# A nanobody against a Bacillus helix-turn-helix protein

A tyrosine stood out from one helix of the target, offering both an aromatic face to lie against and polar atoms for hydrogen bonding. The target was a sigma factor-like helix-turn-helix DNA-binding protein from the Bacillus subtilis group, possibly a single domain of it, and the binder was a 118-residue nanobody. All structures and effects on binding described here were computed, not measured in a laboratory.

Target sequence: MEVLIDIHKAIELAGLTDRQRQAIELVYFGELTQAEAGKRMSITQQGVVAHLNAAADSLAEIYYYWASHGEGYAIRGTN

Starting nanobody: QVQLQESGGGLVQPGGSLRLSCAASGSISILNPMGWYRQVPGKERELVATITNSGSTRFADSARGRFTISRGNAKNTVYLQMNNLKPEDTAVYYCWSQDLLRFGGGTWGQGTQVTVSS

Numbering runs sequentially along each chain and follows no antibody scheme. The tyrosine was the target's Y64, met at the start by the binder's framework, CDR2 and CDR3. Earlier on its helix lay the acidic D57 and E61, facing CDR2, while CDR1 and CDR3 covered a largely nonpolar surface around target Y28, A56 and A60. Each design was made by mutating the best binder so far, the incumbent, and was compared with it.

## 1. R58K/L101F

In CDR2, R58 formed a salt bridge with target E61 and lay against Y64; in CDR3, L101 touched target I7, I24, Y28 and F29. Once R58K/L101F was made, the predicted interaction was about as strong as the incumbent's, and the pair was dropped. Lysine kept both contacts, and phenylalanine exchanged target F29 for L59. Each mutation preserved its position's chemistry, which probably explains the tie.

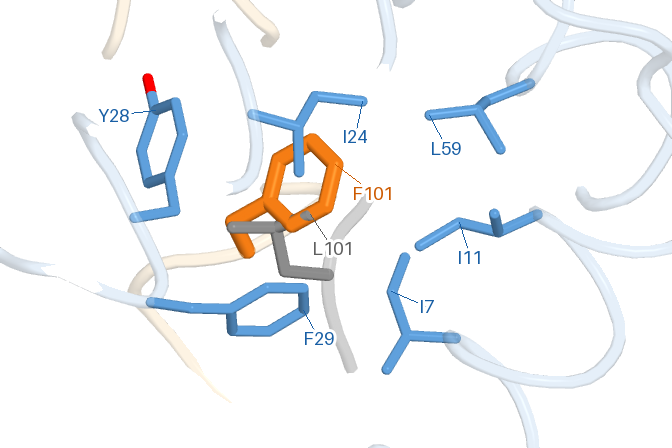
L101F beside target I7, I24, Y28, F29 and L59, with the old side chain gray, the new one orange and target residues blue. Only one of the repeated predictions is pictured each time, with dashes for its possible hydrogen bonds; the text goes by what most predictions agree on, which may be fewer bonds.

## 2. L31F/F103P

L31 in CDR1 rested on target Y28 and A56, while F103 in CDR3 only grazed I5 and D6. Under L31F/F103P, the modelled interface became stronger, and this design became the incumbent. F31 reached target I24, L52, A55, A56 and L59, and P103 settled against D6. Small alanines among larger aliphatic residues plausibly left room for a ring, although proline may also have helped by restraining its loop.

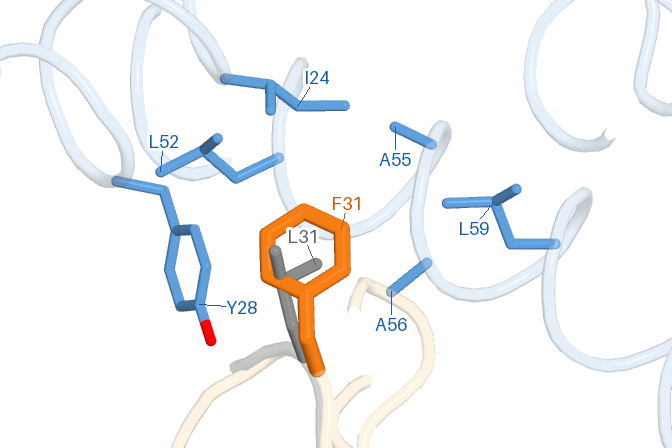
L31F among target I24, Y28, L52, A55, A56 and L59.

## 3. D99Y/P103T

Within CDR3, D99 brushed target Y63 and P103 sat against D6. The computed verdict on D99Y/P103T was that it destabilized binding, so it was discarded. Y99 hardly engaged Y63, and T103 merely skimmed target V3 and I7. Binder P33 and W96 gained aromatic contacts, but L100 lost target L59 and A60, and I30 lost target N53. Either mutation could have disturbed the seating of the loops.

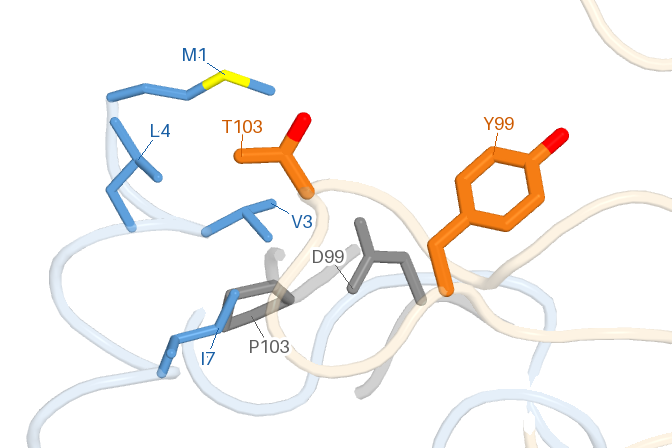
D99Y/P103T near target M1, V3, L4 and I7, with the old binder laid onto the new pose.

## 4. R102E

R102 in CDR3 had only a glancing contact with target Y63. For the R102E variant, predicted affinity stayed level, and arginine was retained. Glutamate was just as detached, though the neighboring L101 picked up target I7. Indifference to a charge reversal suggested that this position had no important electrostatic partner.

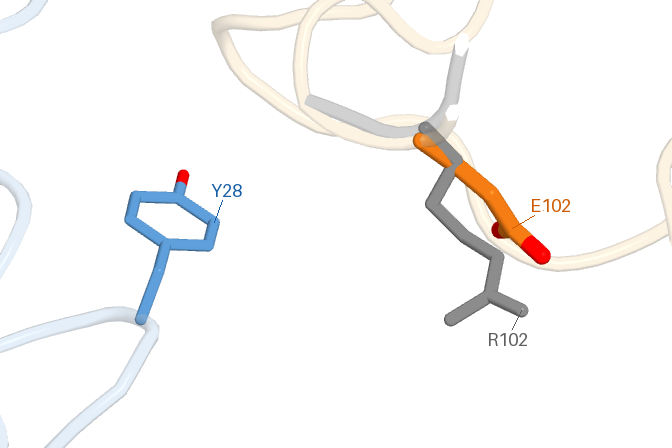
R102E shown with target Y28.

## 5. S56Y

S56 in CDR2 barely reached target D57. Once S56Y was introduced, the modelled interaction remained much as before, and the incumbent stood. Tyrosine lay against target D57 and E61 and hydrogen-bonded to E61, while binder R58 added packing on that glutamate. Bonds to exposed carboxylates compete with water, which may be why these contacts brought no advantage.

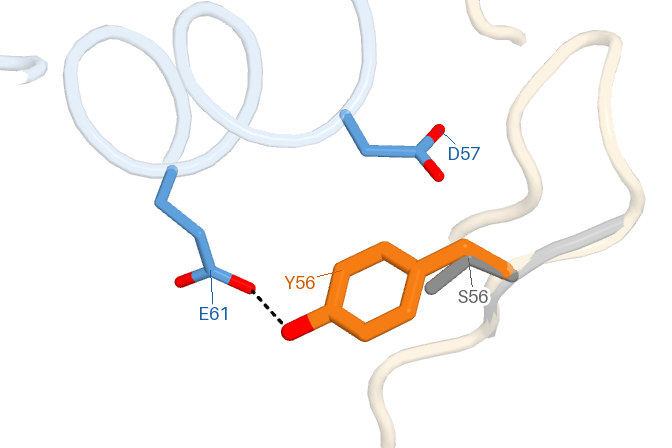
S56Y beside target D57 and E61.

## 6. R58Y/W96Y

Binder R58 paired with target E61 and leaned on Y64, and W96 in CDR3 covered Y64 and A67. Under R58Y/W96Y, the predicted interface was neither stronger nor weaker, and neither mutation was kept. Y58 lay across target A60, E61 and Y64, whereas Y96 found no steady partner. The pose shifted, and framework Y37 lost its hydrogen bond to the target's Y64 backbone and its contacts with A67 and S68. The new aromatic packing may have offset these losses, or they may have mattered little.

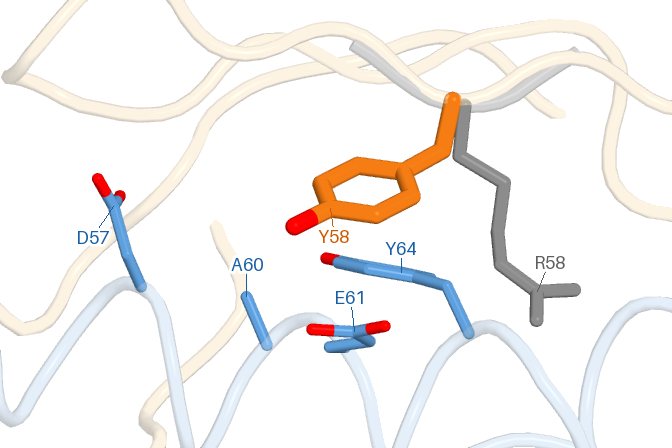
R58Y with target D57, A60, E61 and Y64, the old binder laid onto the new pose.

## 7. T52N

T52 in CDR2 both hydrogen-bonded to target D57 and nestled against it. T52N was judged destabilizing for predicted binding and was rejected. The variant could not be placed on the target with confidence, so its contacts were unknown. Asparagine can also donate hydrogen bonds, but it is longer and lacks threonine's branch near the backbone; the site may have required that compact geometry.

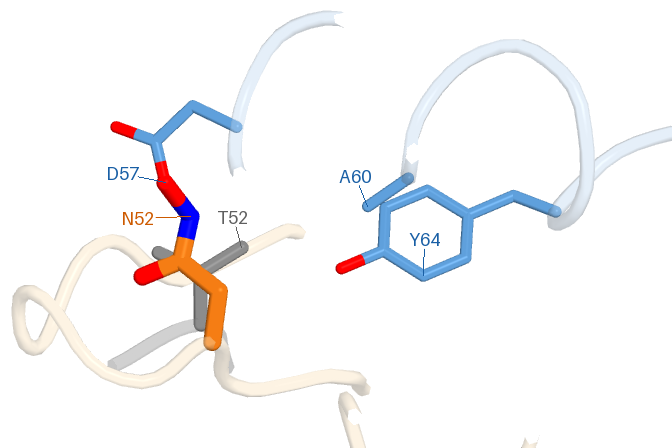
T52N shown with target D57, A60 and Y64.

## 8. F31L/Q98I

Binder F31 occupied the patch formed by target I24, L52, A55, A56 and L59, and Q98 in CDR3 rested on Y63. For the F31L/Q98I variant, computed affinity fell, and the incumbent was kept. Leucine touched only target I24, Y28 and A56, and isoleucine scarcely met Y63. The pose moved, giving binder S29 a hydrogen bond to target Y28 but costing Y37 its earlier contacts. The result agreed with design 2 in favoring a ring at 31, although neither design isolated that position.

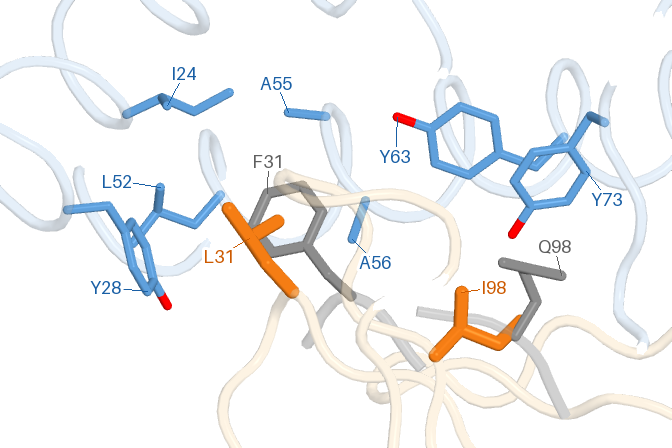
F31L/Q98I with target I24, Y28, L52, A55, A56 and Y63.

## 9. S56K/R58V

In CDR2, S56 skimmed target D57, while R58 held the salt bridge to E61 and touched Y64. Once S56K/R58V was made, the predicted interaction was essentially preserved, and the pair was set aside. K56 lay along D57 and took over the bridge to E61, and V58 kept the contact with Y64. The pose shifted, again detaching binder Y37. The positive charge could apparently be supplied from either position.

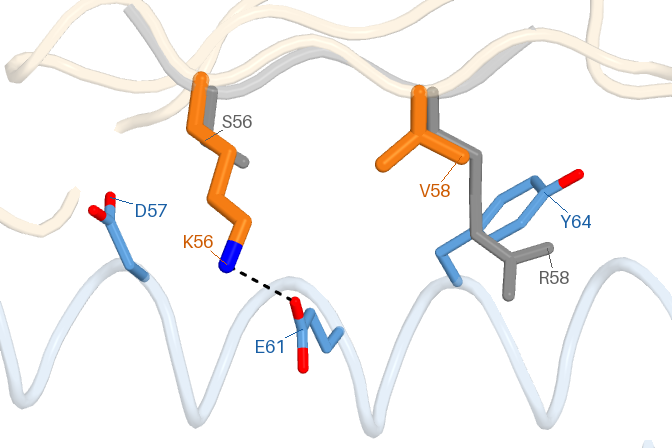
S56K/R58V near target D57, E61 and Y64, with the old binder laid onto the new pose.

## 10. G104S/G106Q

Neither G104 nor G106, late in CDR3, had a steady contact with the target. Under G104S/G106Q, the computed interface grew stronger, and both mutations were carried forward. S104 only brushed target Y73, and Q106 brushed A67 and Y73. Such faint contacts did not explain the gain; replacing flexible glycines may have steadied the loop.

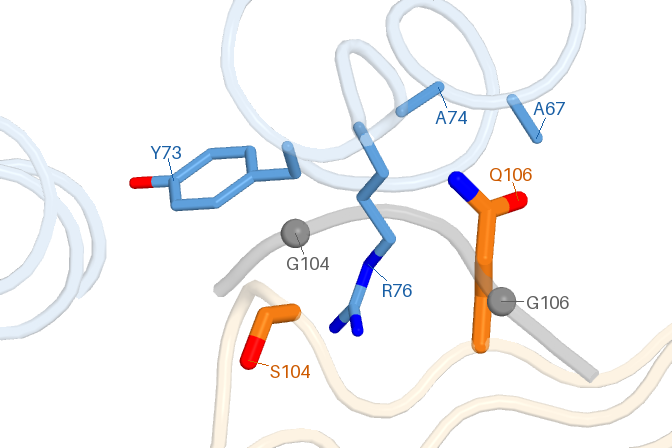
G104S/G106Q near target A67, Y73, A74 and R76.

## 11. N53D/R58I

The binder's N53 in CDR2 hydrogen-bonded to the target's own N53, and R58 engaged target E61 and Y64. The verdict on N53D/R58I was a large predicted loss of binding, and it was rejected. D53 made no steady contact, I58 touched E61 and Y64 without a salt bridge, and binder P103 left target D6. Together the mutations added a negative charge and removed a positive one opposite target D57 and E61. Repulsion was a likely cause, though the blame could not be divided.

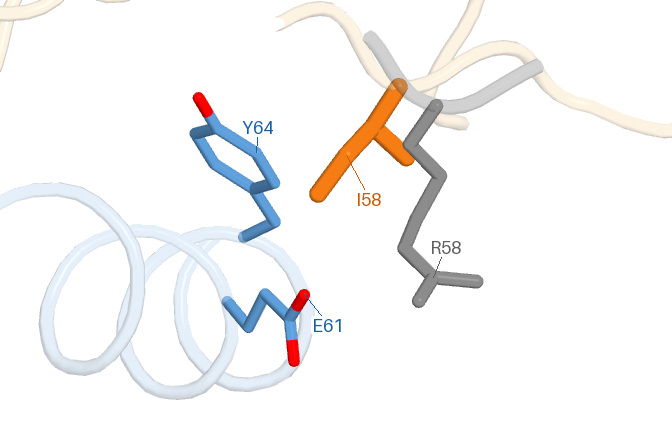
R58I beside target E61 and Y64.

## 12. P33L

In the incumbent, P33 of CDR1 only just touched target A60. For the P33L variant, predicted affinity rose, making it the new incumbent. Leucine packed against A60, and the backbone of binder F59 gained a hydrogen bond to target Y64. Binder Y37 lost its bond to Y64, and both Y37 and W96 left A67. The longer side chain probably filled space above the small alanine, though releasing proline's backbone constraint could also have contributed.

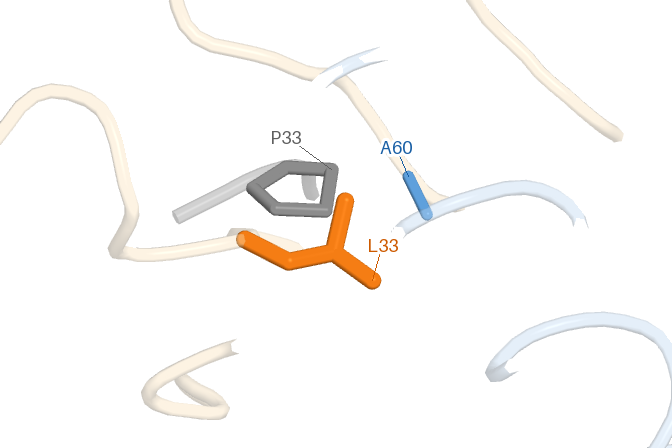
P33L beside target A60.

## 13. T50L/P103W

T50 in CDR2 by now only grazed target Y64, and P103 rested on D6. Once T50L/P103W was introduced, the modelled interaction held about steady, and neither mutation was adopted. L50 packed on Y64, W103 spread over target A10, I62, Y63 and W66, and binder R64 gained a hydrogen bond to target Y64. The contacts did not explain why this broader coverage yielded no gain.

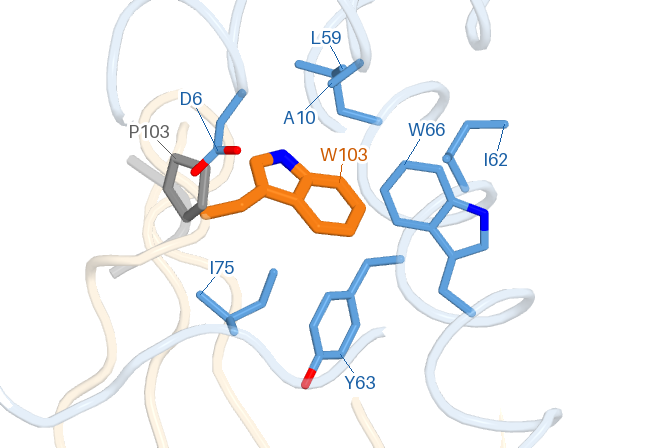
P103W with target D6, A10, L59, I62, Y63 and W66.

## 14. F59Y/L101T

F59 in CDR2 bonded to target Y64 through its backbone, and L101 lay against target I7, I24 and Y28. Under F59Y/L101T, the predicted interface became weaker, and the design was dropped. Y59 kept the backbone bond, but T101 retained only Y28. The likelier cause was a short, polar side chain on a nonpolar patch that leucine, or phenylalanine in design 1, had covered.

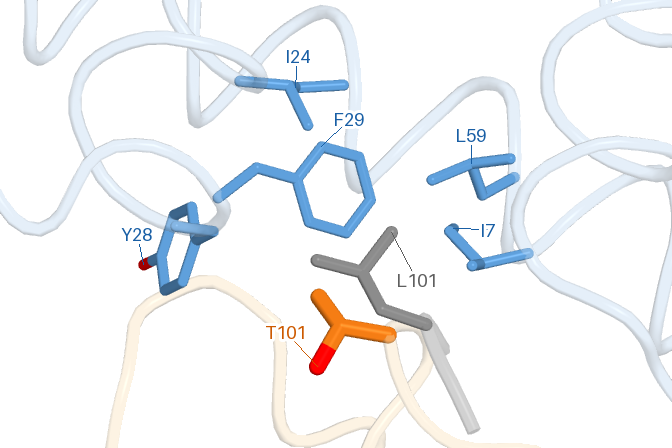
L101T with target I7, I24, Y28, F29 and L59.

## 15. Q98L/P103I

In CDR3, Q98 touched target Y63 and P103 touched D6. Q98L/P103I was computed to be neutral for binding, leaving the incumbent in place. L98 kept Y63 and added target I5, I103 only brushed L4, I5 and I7, and binder R64 again bonded to target Y64. Position 98 seemed to need no amide, provided that its side chain still reached Y63.

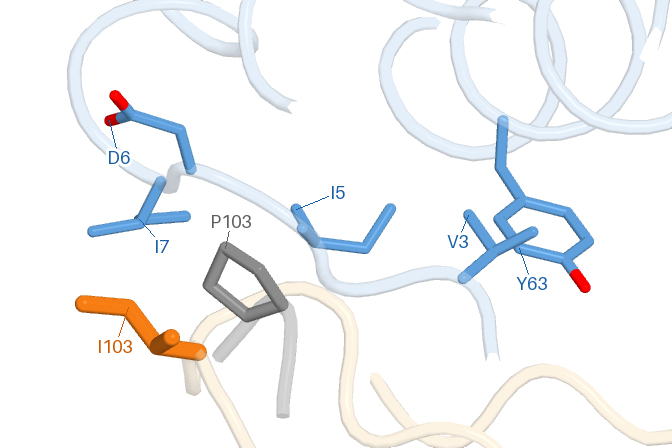
P103I near target V3, I5, D6, I7 and Y63.

## 16. S56R/D99I

Binder S56 was barely in contact with target D57, and D99 had no steady partner. For the S56R/D99I variant, expected affinity stayed level, and it was not kept. R56 lay along D57 and formed a salt bridge with target E61, while I99 grazed Y28. Binder L101 gained target I11 and L59, but F31 lost A55 and L59. As in design 5, an extra bond to E61 appeared to add little.

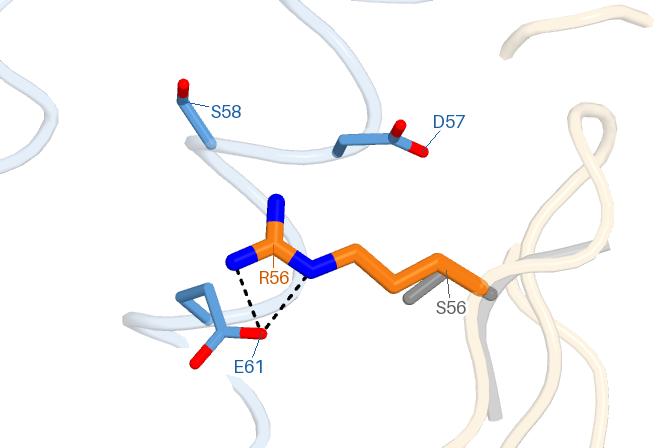
S56R beside target D57, S58 and E61.

## 17. N53I/F59M

Binder N53 hydrogen-bonded to target N53, and the F59 backbone to target Y64. Once N53I/F59M was made, the predicted interaction was about unchanged, and the incumbent remained. I53 scarcely touched its former partner, M59 kept the backbone bond, and a few contacts of binder I30, F31 and L101 were lost or exchanged. The asparagine's hydrogen bond thus looked dispensable, which strengthened the case for charge as the problem in design 11.

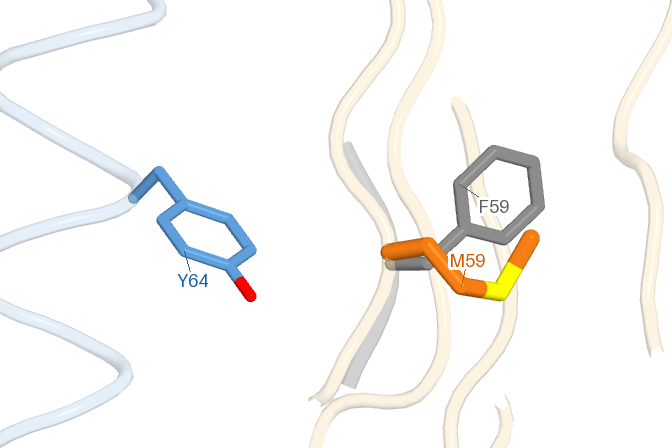
F59M beside target Y64.

## 18. L100F/P103L

In CDR3, L100 sat on target A56, L59 and A60, and P103 on D6. Under L100F/P103L, the modelled interface weakened, and both mutations were discarded. F100 exchanged target A56 for Y63, L103 had no steady contact, and binder Q98 lost Y63. Since tryptophan and isoleucine at 103 had appeared in neutral designs, crowding by the ring at 100 was the more plausible cause, though it was not tested alone.

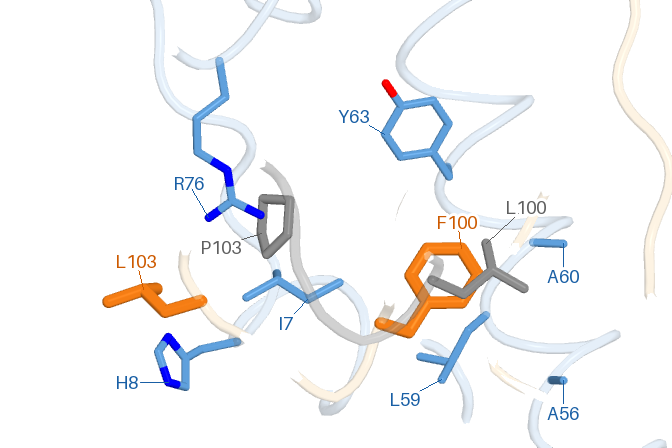
L100F/P103L with target I7, A56, L59, A60 and Y63.

## The resulting binder and the preferences of the site

The overall best was design 12, which carried L31F/P33L/F103P/G104S/G106Q. It was predicted to bind far better than the starting nanobody, with moderate confidence in the modelled interface.

Final nanobody: QVQLQESGGGLVQPGGSLRLSCAASGSISIFNLMGWYRQVPGKERELVATITNSGSTRFADSARGRFTISRGNAKNTVYLQMNNLKPEDTAVYYCWSQDLLRPSGQTWGQGTQVTVSS

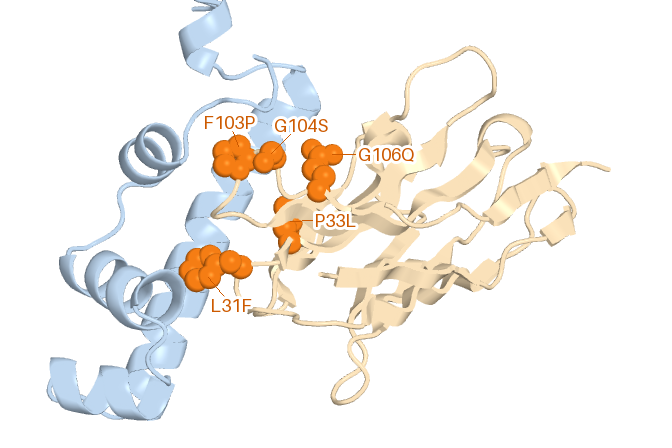
The whole final complex, with the target pale blue, the binder pale orange and the side chains that differ from the start as orange spheres.

The predictions favored nonpolar side chains sized to the target's surface: phenylalanine at binder position 31 over target I24, L52, A55, A56 and L59; leucines at 33 and 100 around A60; and leucine or phenylalanine at 101 against I7, I24 and Y28. Of these, only P33L was tested alone. Proline at 103 and the replacement of glycines 104 and 106 belonged to improved designs, perhaps by steadying CDR3.

Opposite the target's acidic stretch, the predictions favored keeping T52, which joined S54 in hydrogen bonding to D57. A positive residue at 58 or 56 could pair with E61, but extra bonds there brought no gain. Target Y64 was held by binder L47, R58 and the backbone at 59, which accepted several side chains.

The changes to avoid were asparagine at 52 and, on the less certain evidence of paired mutations, a smaller residue at 31, a ring at 100, a short polar residue at 101 and Y99 together with T103. The largest predicted loss came with making CDR2 more negative where it faced target D57 and E61.